# Nanobody design against a HipA N-terminal domain-containing protein

The target is a HipA N-terminal domain-containing protein from Clostridium gasigenes.

Target sequence: MSKEYILKAKDVTLGIITYNEIEDRFSFGAINKKDNYRLYPVRFYGLEPLGTLNLDKIVTDDDIRCFLEDRTYPRNRQGLSEILRELNMQEWNLVDFCDKTRMINLMDYYWLARNEKELAHKFITRE

Starting nanobody, numbered sequentially along the chain: QVKLEESGGGLVQAGRSLRLSCAASEHLSGYKSVGWFRQAPGKERESVAVIYSGLGLTSYADSVKGRFTISRDNAKKTLYLQMNSLKPEDTAVYYCAAAKEDYFDWDSWGQGTQVTVSS

Backbone model:
Amino acid sequence: MSKEYILKAKDVTLGIITYNEIEDRFSFGAINKKDNYRLYPVRFYGLEPLGTLNLDKIVTDDDIRCFLEDRTYPRNRQGLSEILRELNMQEWNLVDFCDKTRMINLMDYYWLARNEKELAHKFITRE
Amino acid sequence: QVKLEESGGGLVQAGRSLRLSCAASEHLSGYKSVGWFRQAPGKERESVAVIYSGLGLTSYADSVKGRFTISRDNAKKTLYLQMNSLKPEDTAVYYCAAAKEDYFDWDSWGQGTQVTVSS
Repeated sequence: MSKEYILKAKDVTLGIITYNEIEDRFSFGAINKKDNYRLYPVRFYGLEPLGTLNLDKIVTDDDIRCFLEDRTYPRNRQGLSEILRELNMQEWNLVDFCDKTRMINLMDYYWLARNEKELAHKFITRE
Repeated sequence: QVKLEESGGGLVQAGRSLRLSCAASEHLSGYKSVGWFRQAPGKERESVAVIYSGLGLTSYADSVKGRFTISRDNAKKTLYLQMNSLKPEDTAVYYCAAAKEDYFDWDSWGQGTQVTVSS
């Protein structure tokens, strides 16, 4: 069984993040990478010493996990158990955060959509 | 493995339209992705239009947005590419492709059909 998320930057589709529940492993496939290269997370493609993205890099499970973990509560956060209870979670779980928070971060416009019809303004409001 | 056969290519004047068809040997409804790719002489193959079936997601390369439309008829086992307002830059061999179990693992390809757009 797998779970699938559309990685978006505001309303722009960047690709598909897939989580394999059996292997406990993330993978990423880029959509229109050549057209959208400036929008991709640095953790996915990184910066070359001259400040350009490394588009030849293969995005790994670790790259995806680091990106996702940066946008949620750390495991050693003070008051974590209360946060988990408010989210109706029994324990820290990265995939559950994907579902419950859509990985929204106030510092950027990245988020996870479940399907094509979801709109950024419902989740990322910066009026 | 599905067999894919493209048709509908040819020589066409800039500004005109063509419709490409891709006949499949089995139903495409069980496939994660189906799409059209193209390769111009001396260039790498690029995606043109893709349907990502499980997500209800359709994508187009920026260079063809608003001009090309991908569609499929599951009953006829056929994938289409309607190409309007053709430009000389659209000249390429066009390929139909399918990915069965992974959205990005394109495991079945047609032999291609040539589209040539004259100015």

Every structure and binding outcome described here is a computational prediction, not a measurement.

1. The first variant changes the nanobody's leucine 57 to isoleucine and alanine 99 to serine. Leu57, in CDR2, rests against target Ile6, Thr13 and Glu116, while Ala99, in CDR3, makes no stable contact. The variant is predicted to bind much more weakly, so the starting design remains the current lead. No reliable binding arrangement emerges, and either replacement could be responsible.

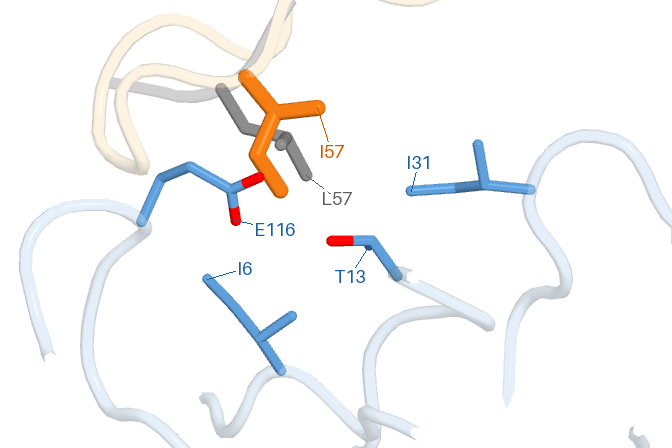
Leucine 57 to isoleucine near target Ile6, Thr13, Ile31 and Glu116, with the old side chain gray, the new one orange and target residues blue. Only one of the repeated predictions is pictured each time, with dashes for its possible hydrogen bonds; the description keeps to bonds found in a majority of the models.

2. Next come leucine 55 to arginine and phenylalanine 104 to isoleucine. Leu55 (CDR2) touches target Ile6 and Ile16, and Phe104 (CDR3) covers target Ile16, Gly29 and Ile31. The pair is expected to reduce affinity sharply, and the model cannot place the nanobody with confidence. Arginine's charge and the loss of a broad ring may both suit this nonpolar patch poorly.

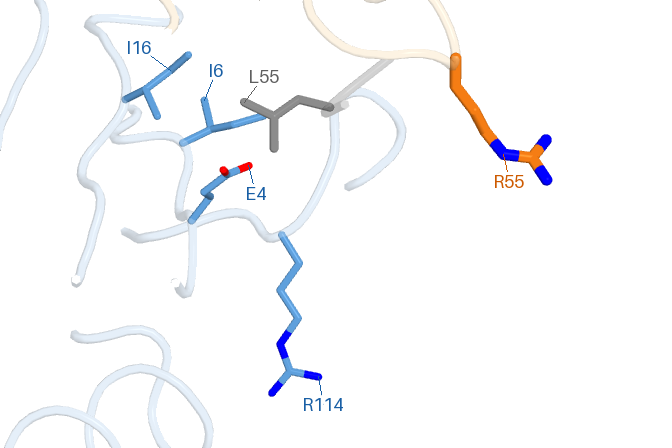
Leucine 55 to arginine, overlaid on the earlier pose, near target Glu4, Ile6, Ile16 and Arg114.

3. Changing leucine 57 to tyrosine and phenylalanine 104 to methionine alters two nanobody residues that flank target Ile6, Ile16 and Ile31. Much weaker binding is predicted, with no settled complex. Tyrosine may be too bulky, or flexible methionine a poor substitute for a rigid ring.

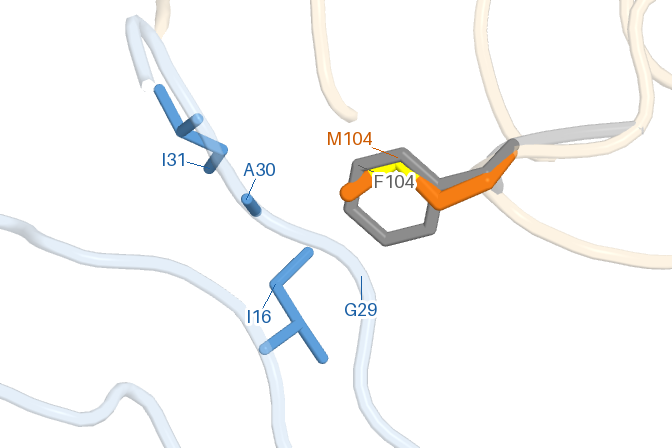
Phenylalanine 104 to methionine, overlaid on the earlier pose, near target Ile16, Gly29, Ala30 and Ile31.

4. This variant combines leucine 57 to isoleucine with tyrosine 103 to valine. Tyr103, in CDR3, lies against target Glu4 and Ile16 and hydrogen-bonds to Glu4. The variant is predicted to bind more weakly. Val103 keeps only the Glu4 contact, probably for lack of reach, and Ile57 loses target Thr13. Nanobody Lys65 engages target Asn32 and Asp35, but backbone hydrogen bonds to those residues and to target Glu116 disappear.

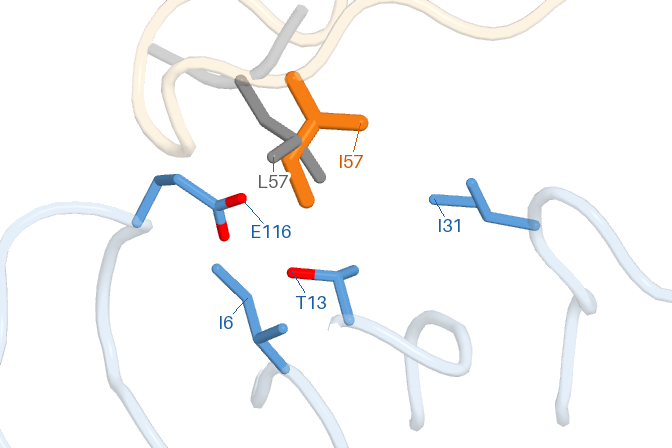
Leucine 57 to isoleucine beside target Ile6, Thr13, Ile31 and Glu116.

5. Within CDR2, the replacements are tyrosine 52 to leucine and serine 59 to asparagine. Tyr52 sits on target Ile16 and Ile31, whereas Ser59 only grazes target Ile31 and Asn32. Predicted affinity falls steeply, and no dependable pose is found. Leucine may cover the isoleucines less well than a ring, though Asn59 could also interfere.

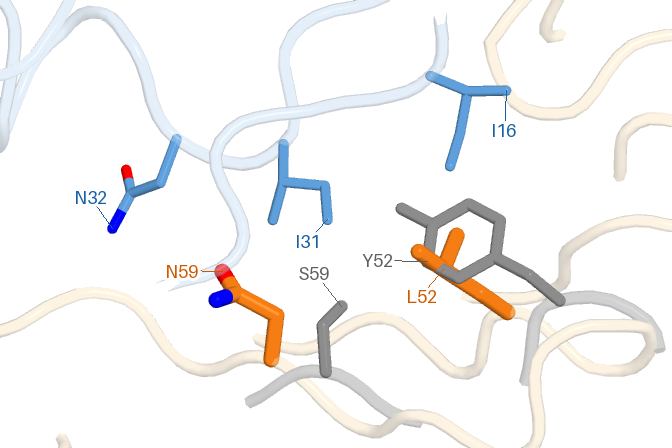
Tyrosine 52 to leucine and serine 59 to asparagine near target Ile16, Ile31 and Asn32.

6. Now the variant carries leucine 57 to histidine and phenylalanine 104 to leucine, at the nanobody positions touching target Ile6 and Ile16, respectively. It is expected to bind far more weakly, and its placement is uncertain. Isoleucine, methionine and leucine at 104 have all accompanied large losses, suggesting that nonpolar character alone is insufficient, although none is tested by itself.

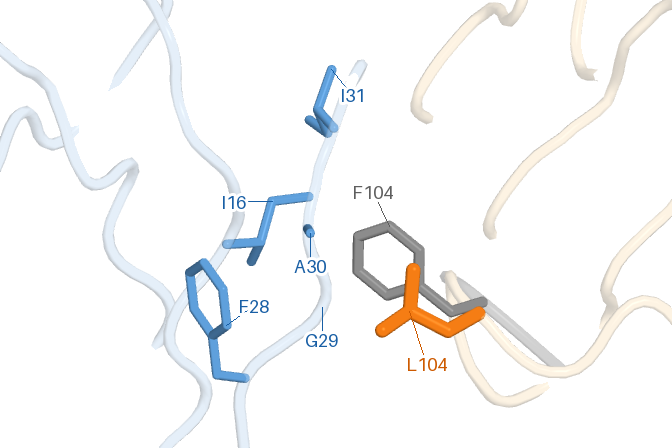
Phenylalanine 104 to leucine, overlaid on the earlier pose, near target Ile16, Phe28, Gly29, Ala30 and Ile31.

7. Two more CDR2 replacements follow: glycine 56 to aspartate and threonine 58 to isoleucine. Gly56 brushes target Glu116, with which Thr58 shares a backbone hydrogen bond. The variant is predicted to bind more tightly and becomes the current lead, carrying both replacements forward. Asp56 rests against target Lys117 and forms a salt bridge with it, while Ile58 has no lasting contact. The charge pairing is a plausible cause, but the two effects are not separated.

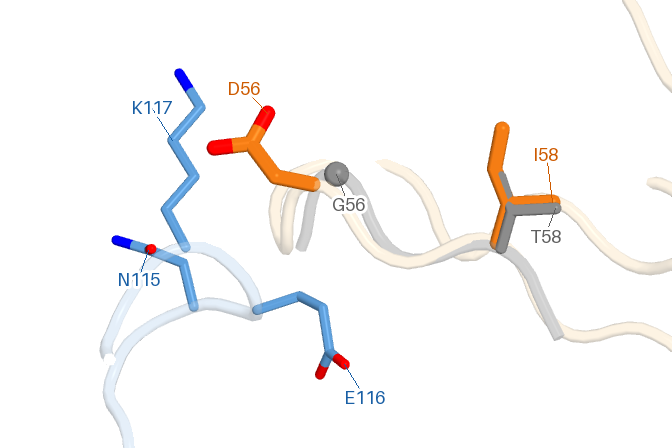
Glycine 56 to aspartate and threonine 58 to isoleucine beside target Asn115, Glu116 and Lys117.

8. The next variant takes leucine 55 to valine and leucine 57 to phenylalanine. In the current lead, Leu55 touches target Ile6 and Ile16 and makes a backbone-to-backbone hydrogen bond with target Glu116, while Leu57 meets target Thr13 and Glu116. A large drop in affinity is expected. Val55 retains the isoleucine contacts but loses the hydrogen bond. Phe57 adds target Ile31 and nanobody Ser59 bonds to target Asn32, yet Asp56 no longer lies against Lys117. The new shapes may shift CDR2.

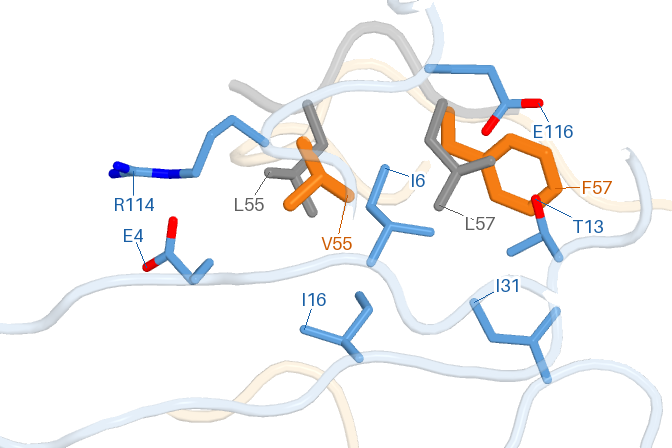
Leucine 55 to valine and leucine 57 to phenylalanine among target Glu4, Ile6, Thr13, Ile16, Ile31, Arg114 and Glu116.

9. Here leucine 55 to arginine is paired with tyrosine 103 to aspartate. Both original residues touch target Ile16, and Tyr103 also meets target Glu4. The variant is predicted to bind much more weakly and yields no trustworthy complex. Charges beside the isoleucine would be costly to bury, and Asp103 may also repel Glu4.

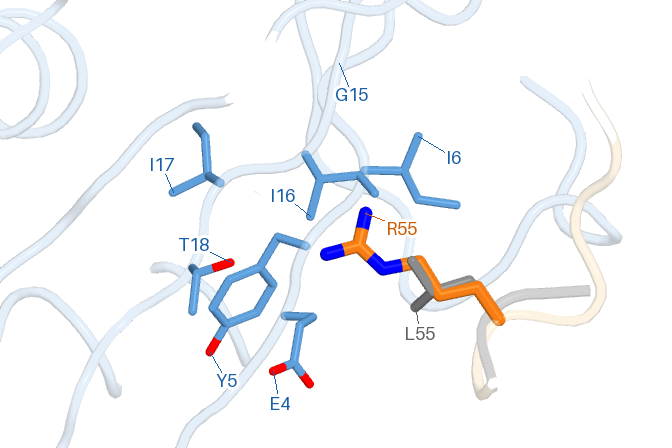
Leucine 55 to arginine, overlaid on the earlier pose, near target Glu4, Ile6, Ile16 and their neighbors.

10. Consider lysine 32 to arginine with phenylalanine 104 to tyrosine. Lys32, in CDR1, forms a salt bridge with target Glu4, and Phe104 now spans target Ile16, Gly29, Ala30 and Ile31. These replacements are expected to reduce affinity greatly, leaving the binding mode unresolved. Both are chemically conservative, but there may be little room for an extra hydroxyl or a larger charged group.

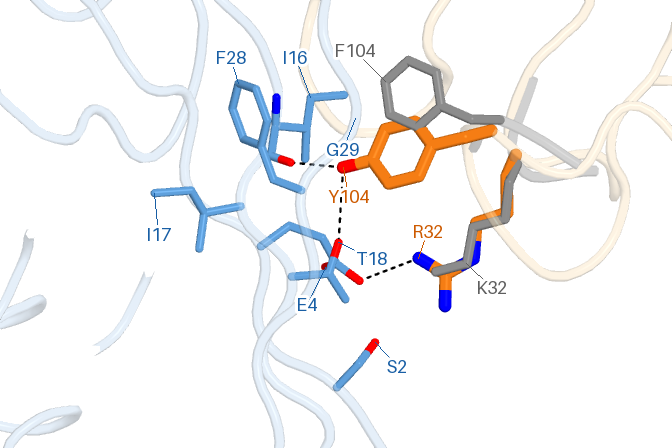
Phenylalanine 104 to tyrosine and lysine 32 to arginine near target Ser2, Glu4, Ile16, Phe28 and Gly29.

11. Leucine 57 to isoleucine is tried with tryptophan 106 to tyrosine. Leu57 contacts target Thr13 and Glu116, while Trp106, in CDR3, has no stable contact. Predicted affinity is about the same, and the current lead stays. Ile57 keeps Glu116 and trades Thr13 for target Ile6, Ile16 and Ile31, and Tyr106 makes no steady contact either. Isoleucine thus seems tolerable here, hinting that its partners mattered more in variants 1 and 4.

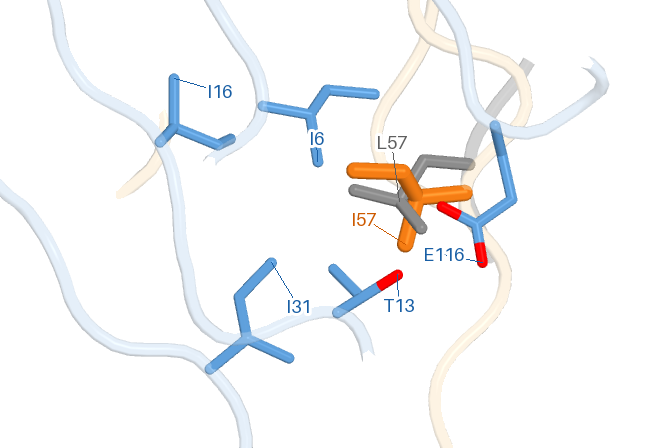
Leucine 57 to isoleucine among target Ile6, Thr13, Ile16, Ile31 and Glu116.

12. This variant changes glycine 30 to asparagine and aspartate 56 to glycine. Gly30, in CDR1, has no regular contact, whereas Asp56 pairs with target Lys117. The prediction is weaker binding. Asn30 gains nothing at the interface, and Gly56 merely skims target Glu116. This fits a useful role for Asp56, though Asn30 may share the blame.

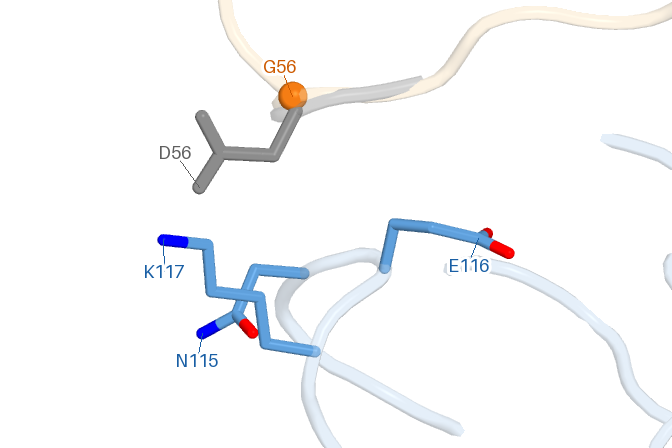
Aspartate 56 to glycine beside target Asn115, Glu116 and Lys117.

13. In CDR3, the replacements are glutamate 101 to glycine and aspartate 105 to serine. Neither original residue consistently touches the target. Together they are expected to enhance affinity, and both pass into the new current lead. The new residues also lack stable contacts, so direct interactions do not explain the gain. Reduced negative charge or altered loop flexibility might help position nanobody Tyr103 and Phe104.

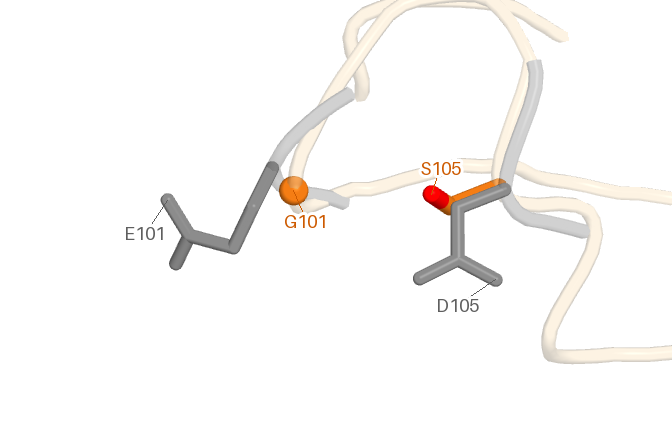
Glutamate 101 to glycine and aspartate 105 to serine, with no target residue close enough to be drawn.

14. Glycine 30 to asparagine is now combined with leucine 57 to valine. Of the two original residues, only Leu57 steadily touches the target, at Thr13 and Glu116. The variant is predicted to bind far more weakly. Val57 exchanges Thr13 for target Ile6, and nanobody Asp56 loses its contact with target Lys117. The shorter side chain may let CDR2 slip, although Asn30, still without contacts, could contribute.

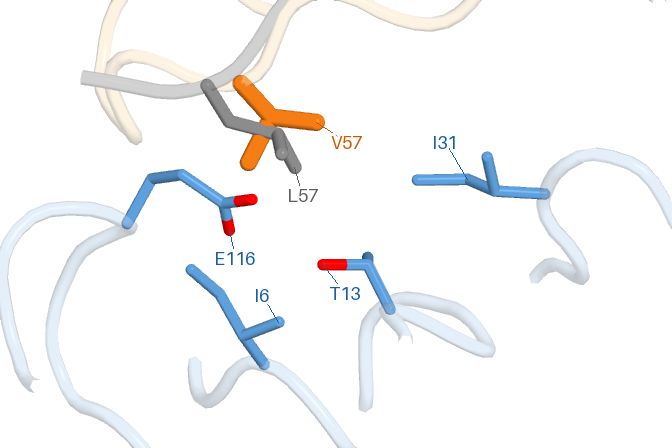
Leucine 57 to valine near target Ile6, Thr13, Ile31 and Glu116.

15. The replacements tyrosine 103 to histidine and phenylalanine 104 to isoleucine alter the two CDR3 rings that share target Ile16. Affinity is expected to fall substantially. His103 keeps the Glu4 and Ile16 contacts and adds hydrogen bonds to Glu4. Ile104 leaves target Ala30 and Ile31 for Ser27 and Phe28. Nanobody Asp102 reaches target Thr18, while Leu57 loses target Thr13. The new hydrogen bonds apparently cannot offset the shifted packing.

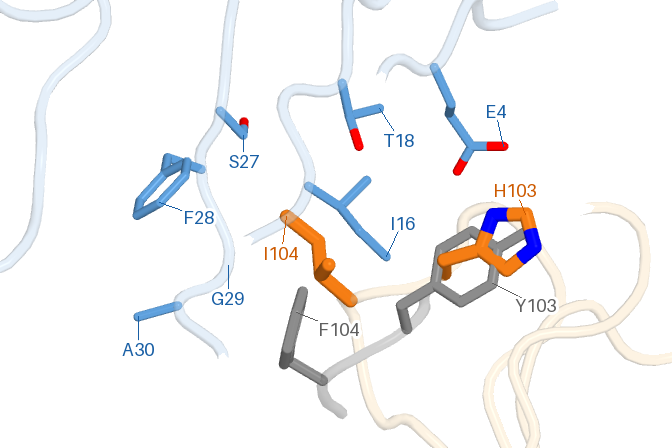
Tyrosine 103 to histidine and phenylalanine 104 to isoleucine near target Glu4, Ile16, Thr18 and Ser27 through Ala30.

16. This variant takes aspartate 56 to tyrosine and serine 59 to leucine. Asp56 lies against target Lys117, and Ser59 lightly touches target Ile31 and Asn32. Much weaker binding is predicted, without a credible docked structure. Tyrosine removes the charge that complements the lysine, and leucine may crowd position 59.

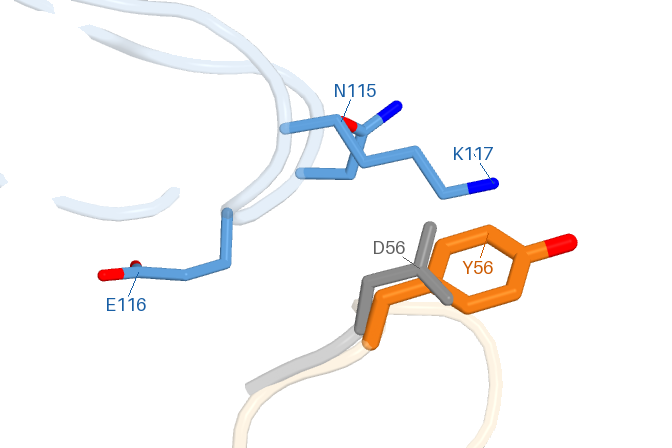
Aspartate 56 to tyrosine beside target Asn115, Glu116 and Lys117.

The best design overall is variant 13, carrying Asp56, Ile58, Gly101 and Ser105. It is predicted to bind much more tightly than the starting nanobody, and its interface is modelled with confidence.

Final sequence: QVKLEESGGGLVQAGRSLRLSCAASEHLSGYKSVGWFRQAPGKERESVAVIYSGLDLISYADSVKGRFTISRDNAKKTLYLQMNSLKPEDTAVYYCAAAKGDYFSWDSWGQGTQVTVSS

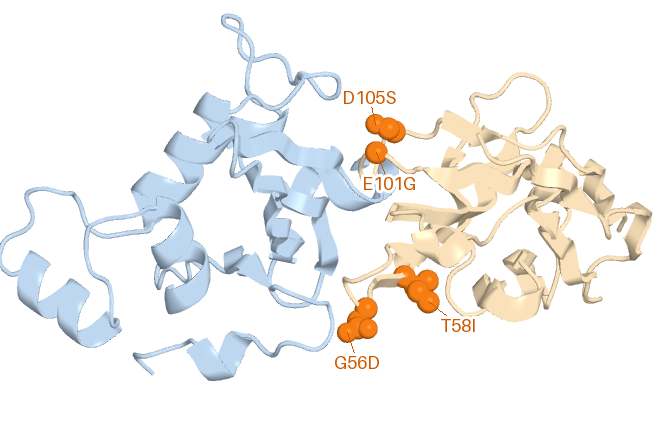
The final complex, with the target pale blue, the nanobody pale orange and side chains that differ from the start shown as orange spheres.

The predictions favor close coverage of the target's nonpolar strand surface around Ile6, Ile16 and Ile31. On the nanobody, that means aromatic rings at Tyr52, Tyr103 and Phe104, leucine at 55, and leucine or possibly isoleucine at 57.

Around this patch, they favor complementary charges: nanobody Lys32 with target Glu4, framework Glu46 with target Lys34, and Asp56 beside target Lys117, although the final model shows that last pair touching without a salt bridge. Backbone hydrogen bonds link nanobody Leu55, Tyr60 and Asp62 to target Glu116, Asn32 and Asp35, respectively, the last despite like charges. Small, neutral residues at 101 and 105 are favored as a pair.

The predictions discourage charges at 55 or 103, rings or valine at 57, larger residues at 59, and every replacement tried for Phe104. Because all replacements come in pairs, these preferences remain inferences.